Shaping a minibinder against a bacterial isochorismatase-like protein

The starting design is a minibinder of 68 residues that rests two helices against a bacterial isochorismatase-like domain-containing protein. Its structures, and every verdict on whether a mutation strengthens, weakens or maintains binding, come from computation rather than measurement.

Target sequence: MNVLIVIDLQEGSFRQGDKYDVNGVMVRINQLSAFIRKQGGQIIFIQHDGEEEDGLLPGSDGWQLHSQLTVTDADLKVRKTQNDGFNKTELDARLQELGATNLVICGWATDFCVDTTVRSAVSRGFNVFIPSDGHTVSNRPHLSAEQVIEHHNWVWAGLIPANNPVVVMPTNELLTHPNLK

Starting design: VTEQQVREAQQRWKDATRAFFAFKANKALFSKEERVRLFKELMDAINVANREYQRLLAQWREEQAARQ

A model of the two together, with the target as the first chain:
Amino acid sequence: MNVLIVIDLQEGSFRQGDKYDVNGVMVRINQLSAFIRKQGGQIIFIQHDGEEEDGLLPGSDGWQLHSQLTVTDADLKVRKTQNDGFNKTELDARLQELGATNLVICGWATDFCVDTTVRSAVSRGFNVFIPSDGHTVSNRPHLSAEQVIEHHNWVWAGLIPANNPVVVMPTNELLTHPNLK
Amino acid sequence: VTEQQVREAQQRWKDATRAFFAFKANKALFSKEERVRLFKELMDAINVANREYQRLLAQWREEQAARQ
């Protein structure tokens, strides 16, 4: 089964400075979710449980999934408190129940929650697919957001896999990928 | 705008980020009210430093292009 994992795209996430190409990333994630649902796959939205100070307190307006995301009643939600979407969460148990083998991973932030979750998924033996234009980040003092994104796409494509190499490609190519149909 | 001024602005941005990470690593030492206040202050400082660096970098690049 193919599963799309959408990381930390919550209202409060986007109130703390500019992210690279947010509208484009949201559009492409909605394209991916529609495609995966149409193919009989599952969508899992990961919501980070923060605190009052970061605007991600569970139940608050900031904690809610971003209003631009297309969310359906059939979609699953998993809550996390760490960067790694697998650590101290139900994510692995949910994926095992689904018989998930192929994971498409996207969201925010490229170099924190997305990166840690990608690496954890690889180590757990999942086949990992990453839309190269489906994750976002803010500028860092030593790297632009574009450089951070490009670098992580490069690193992920080169990871030594447990099974198959990580597939990193633009969203429009993933929407026609034979293993995700 | 000099290259040194750009580098110093970048360093101030790095320092602001480091202060925020230190706050996060030690947030158990602060009350809930202090955490709300400090998070906002440190995040604002990062945003100000980022904008200052971007402005100086853009100006320096414009001046370099004008010399070529």

On the binder's first helix, Trp13 lies against a target loop at Asn139, Arg140 and Pro141. Binder Lys14 also touches that proline, and Gln10 hydrogen bonds to its backbone. An acidic stretch of the target, Glu51 to Asp54, meets binder Lys27 and, from the second helix, Arg35, Val36 and Phe39. Binder Phe39 and Met43 also reach Gln16 in another target loop.

Each trial mutates the best binder so far, called the reference, and is compared with it.

Problem: Binder Phe39 sits against target Gln16, Glu53 and Asp54. What does adding a hydroxyl through Phe39Tyr do?

Solution: The modelled interaction gets stronger, and this design becomes the reference. Tyr39 keeps the contacts with Glu53 and Asp54 but leaves Gln16. A ring with a polar tip may suit these acidic neighbours better, although no new hydrogen bond appears.

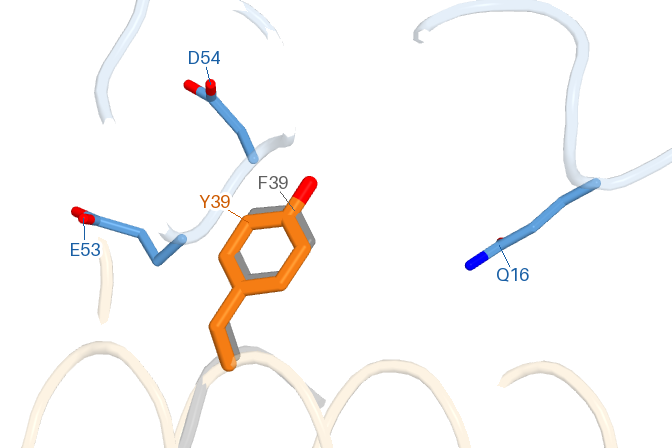
Phe39Tyr, with the old side chain in gray, the new one in orange, and target Gln16, Glu53 and Asp54 in blue. Only one of the repeated predictions is pictured each time, with dashes for its possible hydrogen bonds; only those that persist from model to model count as bonds in the text.

Problem: Asn50, on the binder's second helix, only grazes target Asp18. How does Asn50Asp fare?

Solution: It is predicted to be damaging, so the reference stands. Asp50 makes just a glancing contact with target Asn139. The likely cost is a negative charge placed near Asp18 without a good partner.

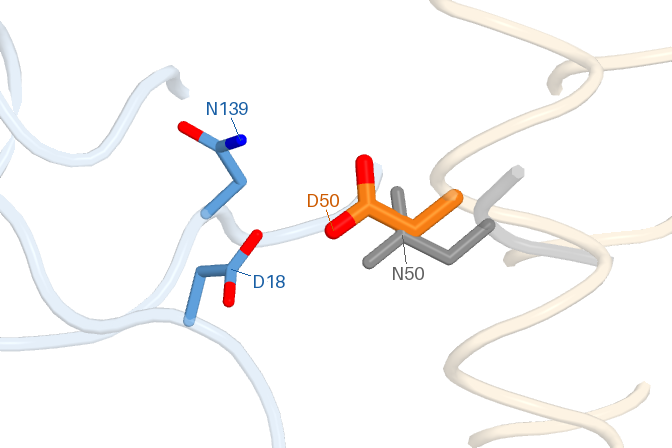
Asn50Asp beside target Asp18 and Asn139.

Problem: In the reference, binder Met43 has only a faint contact with target Gln16. What follows from Met43Leu?

Solution: The modelled interaction gets weaker, and methionine stays. Leucine actually settles against Gln16, so the contacts do not explain the loss.

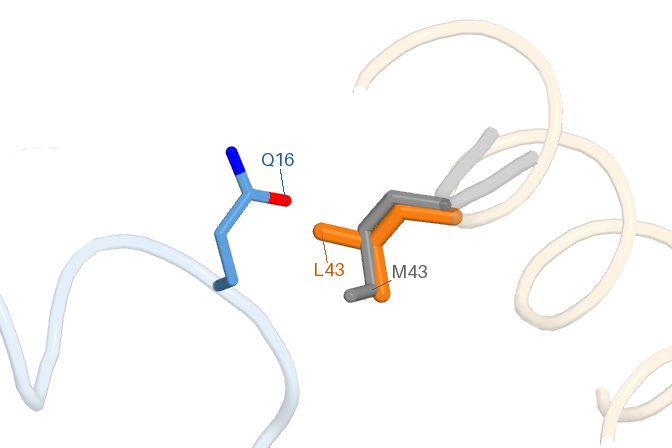
Met43Leu next to target Gln16.

Problem: Binder Trp13 covers target Asn139, Arg140 and Pro141, while its neighbour Lys14 touches target Pro141 and His142. What happens with Trp13Tyr + Lys14Tyr?

Solution: The pair is predicted to be advantageous, and both mutations are carried forward. Tyr13 hydrogen bonds to the backbone of Asn139 and rests on Arg140 and Pro141. Tyr14 keeps the lysine's partners, and binder Thr17 now reaches Pro141. Aromatic rings often sit well against proline, which may help here, but neither mutation can be credited alone.

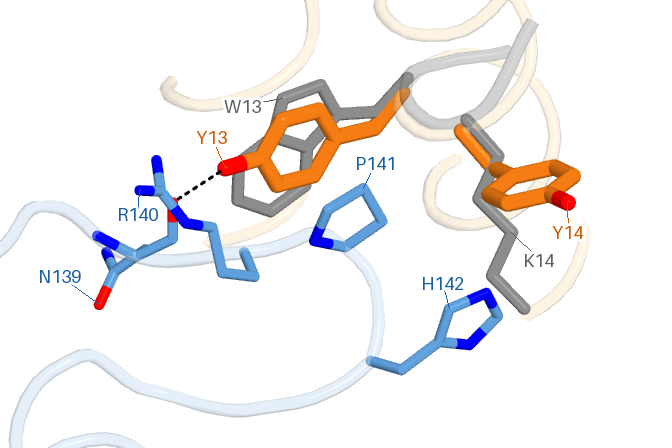
Trp13Tyr + Lys14Tyr along the target loop from Asn139 to His142.

Problem: Binder Arg35 now only brushes target Glu51 and Glu53. Does Arg35Lys change anything?

Solution: The swap is predicted to be tolerated, with no real gain, and is not kept. Lys35 forms a salt bridge with Glu51 and leans on Glu53. Since these closer contacts bring no benefit, either positive side chain may be adequate here.

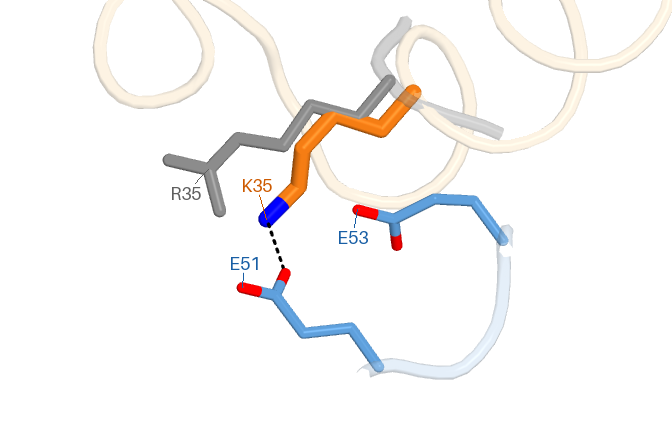
Arg35Lys with target Glu51 and Glu53.

Problem: Binder Lys27 makes a salt bridge with target Glu51, and binder Tyr39 lies on target Glu53 and Asp54. What is the effect of Lys27Gly + Tyr39Phe?

Solution: Together they weaken the modelled interaction, and neither is adopted. Gly27 has no lasting target contact, while Phe39 keeps the tyrosine's partners and binder Arg35 gains a salt bridge to Glu53. Losing the lysine's charge, putting flexible glycine in a helix and undoing the first trial could all contribute.

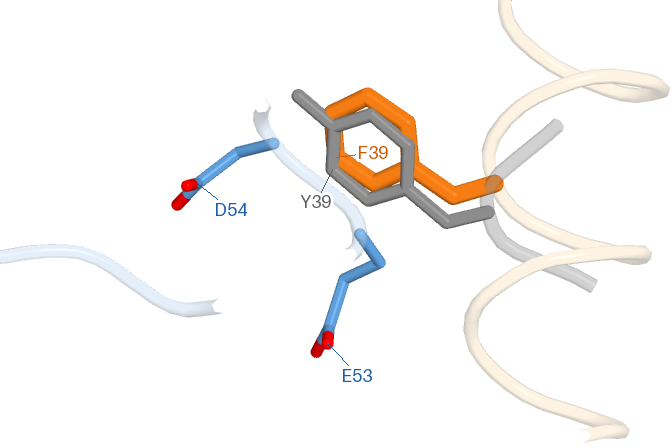
The Tyr39Phe mutation with target Glu53 and Asp54.

Problem: The ring of binder Tyr39 rests against target Glu53 and Asp54. How does the design respond to Tyr39Leu?

Solution: The modelled interaction gets much weaker, so tyrosine remains. Leu39 still touches both residues, but binder Val36 loses its contact with target Glu52. A shorter, branched side chain probably cannot replace the broad ring in seating this helix.

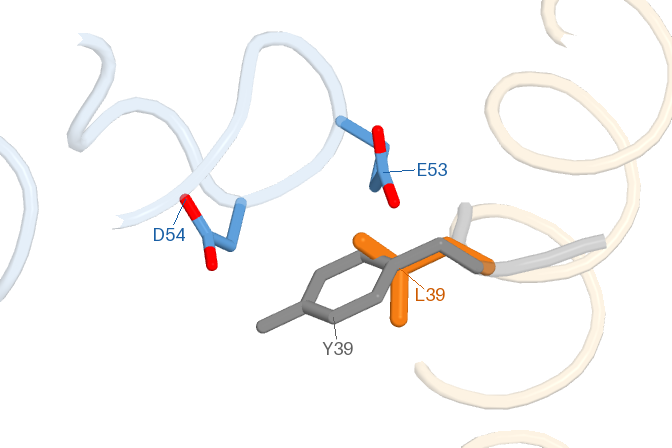
Tyr39Leu facing target Glu53 and Asp54.

Problem: Binder Tyr14 contacts target Pro141 and His142. What does removing its hydroxyl with Tyr14Phe do?

Solution: Predicted binding is essentially unchanged, and the reference keeps Tyr14. Phenylalanine touches the same residues, suggesting that the hydroxyl adds little at this position.

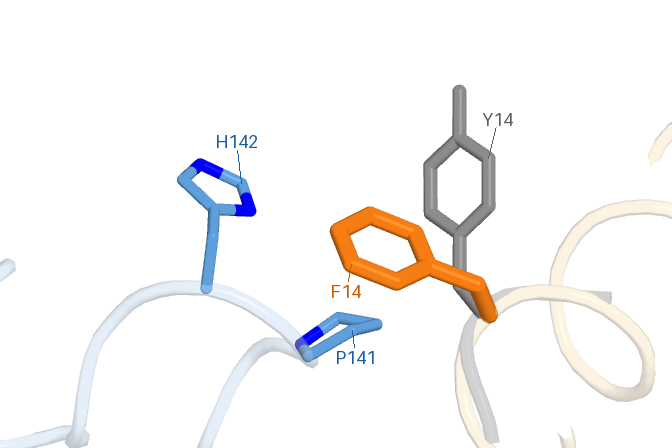
Tyr14Phe beside target Pro141 and His142.

Problem: In the current reference, binder Asn50 is just within reach of target Asn139. What does Asn50Asp do in this setting?

Solution: This time it is predicted to be advantageous, and it enters the reference. Asp50 sits against Asn139 and hydrogen bonds to it, while binder Met43 firms up against target Gln16. Only Trp13Tyr + Lys14Tyr separates this background from the earlier attempt. That pair may have altered the fit around Asn139 so that a carboxylate, a good hydrogen bond acceptor, can engage it.

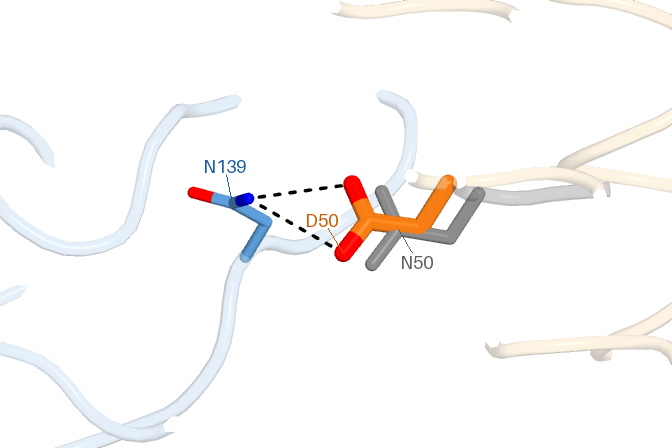
Asn50Asp with target Asn139.

Problem: Binder Lys32 lies along target Glu52 and forms a salt bridge with it. What comes of Lys32Met?

Solution: Methionine is predicted to be tolerated, but it offers no advantage and lysine stays. Met32 still lies along Glu52 without the charge pairing, so this salt bridge seems to contribute little.

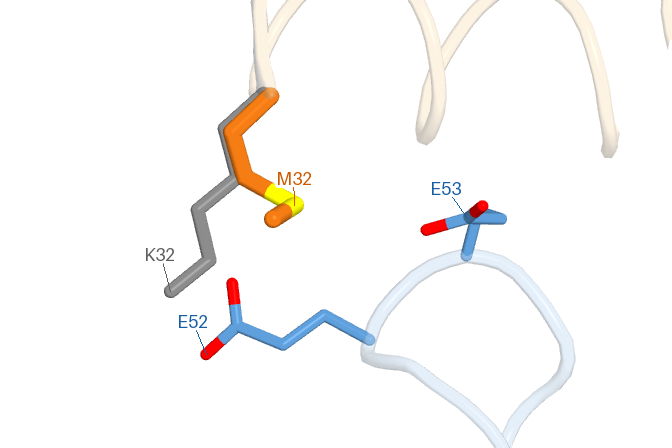
Lys32Met near target Glu52 and Glu53.

Problem: Binder Tyr13 touches target Asn139, Arg140 and Pro141 and hydrogen bonds to the Asn139 backbone. How does Tyr13Phe compare?

Solution: The modelled interaction gets stronger, making this the new reference. Phe13 gives up the hydrogen bond but covers the same residues, and binder Gln54 gains a contact with Asn139. The fit of the ring apparently matters more than the bond, which may not have repaid the cost of taking a hydroxyl out of water.

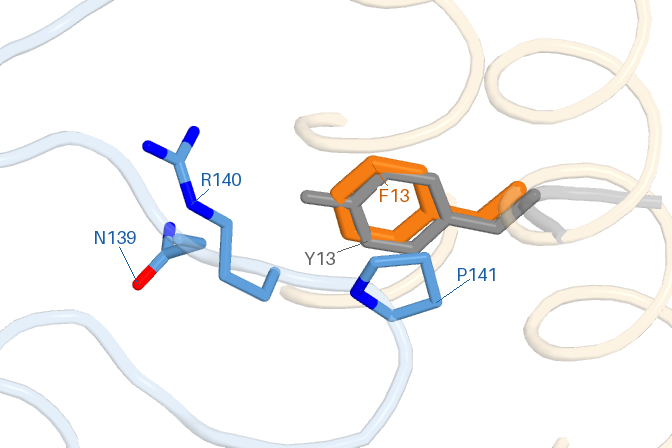
Tyr13Phe against target Asn139, Arg140 and Pro141.

Problem: Binder Lys27 now forms salt bridges with target Glu51 and Glu53. Where does Lys27His lead?

Solution: The mutation is predicted to be damaging and is dropped. His27 hydrogen bonds to Glu53, but the salt bridges are gone. Being shorter and mostly uncharged at neutral pH, histidine is probably a poorer match for the glutamates.

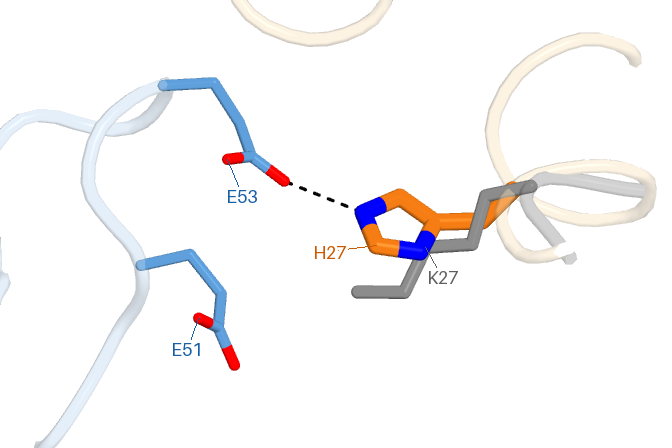
Lys27His with target Glu51 and Glu53.

Problem: With binder Lys27 still paired to target Glu51 and Glu53, what about Lys27Ala?

Solution: The modelled interaction again gets weaker, and lysine is retained. Ala27 makes no stable contact with the target, and a new salt bridge from binder Arg35 to Glu53 does not compensate. Alanine suits helices well, so the loss points to the missing long, positive side chain.

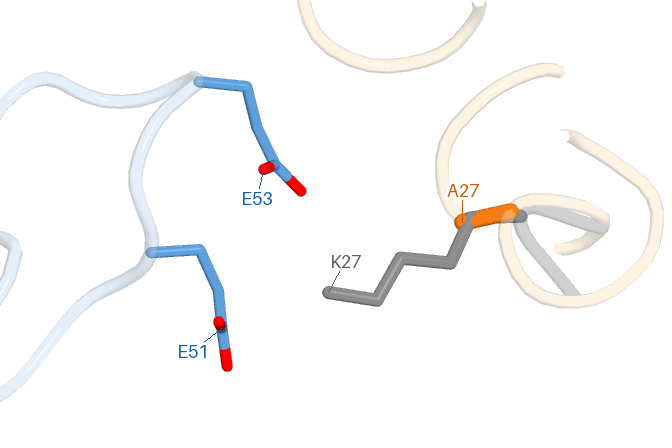
Lys27Ala opposite target Glu51 and Glu53.

Problem: Glu62, late in the binder's second helix, has no persistent contact with the target. What does Glu62Ala bring?

Solution: It is predicted to be neutral, and the reference is unchanged. Alanine also stays clear of the target, which presumably explains the lack of effect.

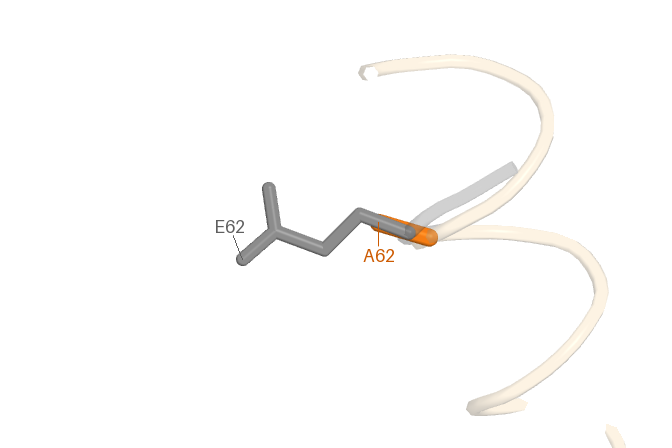
Glu62Ala, with no target residue near enough to be drawn.

Problem: Binder Met43 rests on target Gln16, and binder Tyr53 skims target Pro141. How does Met43Gly + Tyr53Trp turn out?

Solution: The combination is predicted to be damaging and is set aside. Gly43 hardly reaches Gln16, while Trp53 presses against Pro141. Elsewhere, binder Lys40 gains a backbone hydrogen bond with Gln16, and binder Gln54 loses target Asn139. Glycine may loosen the helix, or the bulky tryptophan may disturb its neighbours, but this trial cannot separate the two.

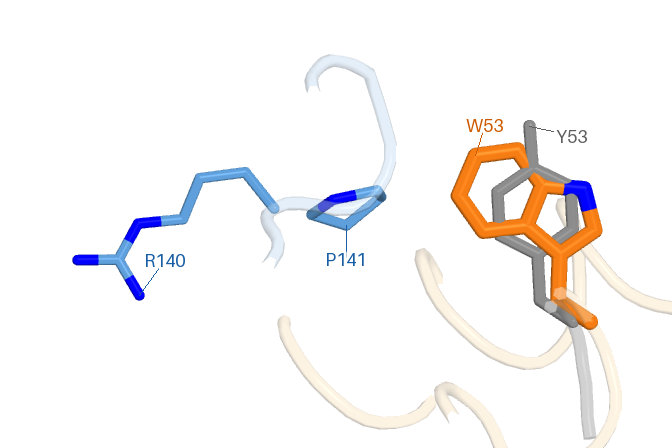
The Tyr53Trp mutation beside target Arg140 and Pro141.

Problem: Binder Phe13 spans target Asn139, Arg140 and Pro141. What is the result of Phe13Leu?

Solution: Leucine is predicted to be severely damaging, so phenylalanine stays. Leu13 reaches only Pro141, and binder Gln54 also parts from Asn139. Hydrophobicity alone seems insufficient, with a flat ring needed to extend across the loop.

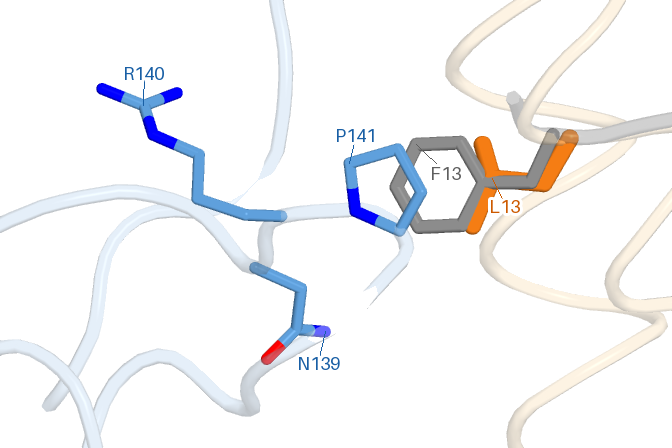
Phe13Leu at target Asn139, Arg140 and Pro141.

Problem: Arg7, early in the binder's first helix, makes no regular contact with the target. Does Arg7Gln matter?

Solution: The modelled interaction holds about level, and the mutation is not taken up. Gln7 does not engage the target either, so the charge here is probably unimportant to the interface.

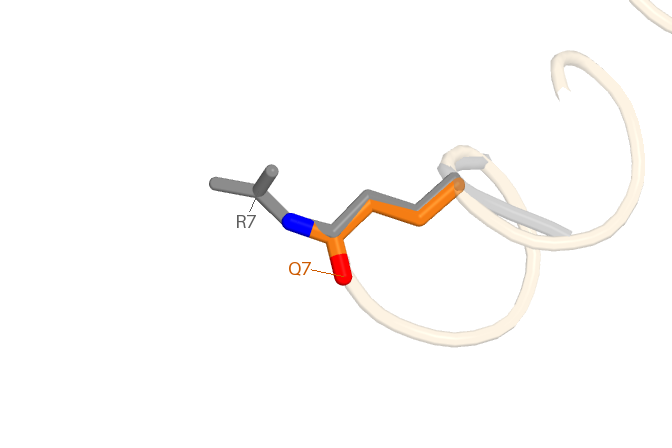
Arg7Gln, with no target residue close enough to show.

The best design overall is the one produced by Tyr13Phe. It differs from the start by Trp13Phe + Lys14Tyr + Phe39Tyr + Asn50Asp. Its modelled interaction is much stronger than that of the starting design, and its interface is predicted with confidence.

Final design: VTEQQVREAQQRFYDATRAFFAFKANKALFSKEERVRLYKELMDAINVADREYQRLLAQWREEQAARQ

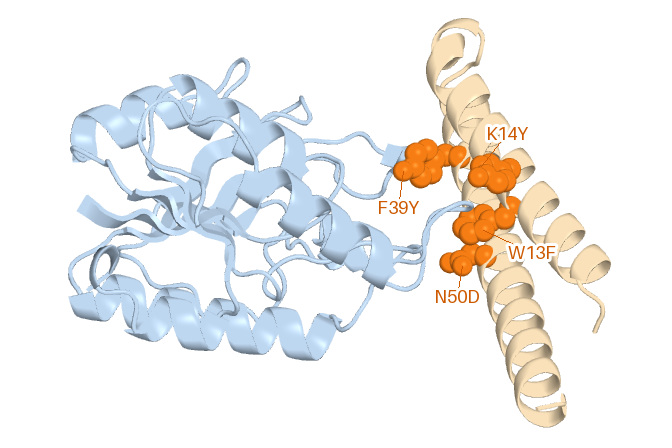
The whole final complex, with the target in pale blue, the binder in pale orange and the side chains that differ from the start as orange spheres.

At the target loop from Asn139 to His142, the predictions favor aromatic rings. Binder position 13 does best with phenylalanine, less well with tyrosine and far worse with leucine. Position 14 accepts tyrosine or phenylalanine about equally, though its own share of the gain is never isolated. Aspartate at binder position 50 is favored when it can hydrogen bond to target Asn139, and disfavored in the background where it does not. Binder Gln10 and Gln54 also hold this loop, and binder Arg51 forms a salt bridge with target Asp18, but none of these is tested by mutation.

At the target's acidic stretch from Glu51 to Asp54, the predictions favor a binder with a long, positive lysine at 27 and a tyrosine at 39, with Val36 in contact alongside. Methionine at 43 is preferred to leucine opposite target Gln16. There appears to be more freedom at binder positions 32 and 35, and away from the interface at 7 and 62. The changes to avoid are removing the positive charge at 27 and, above all, trading the ring at 13 or 39 for leucine.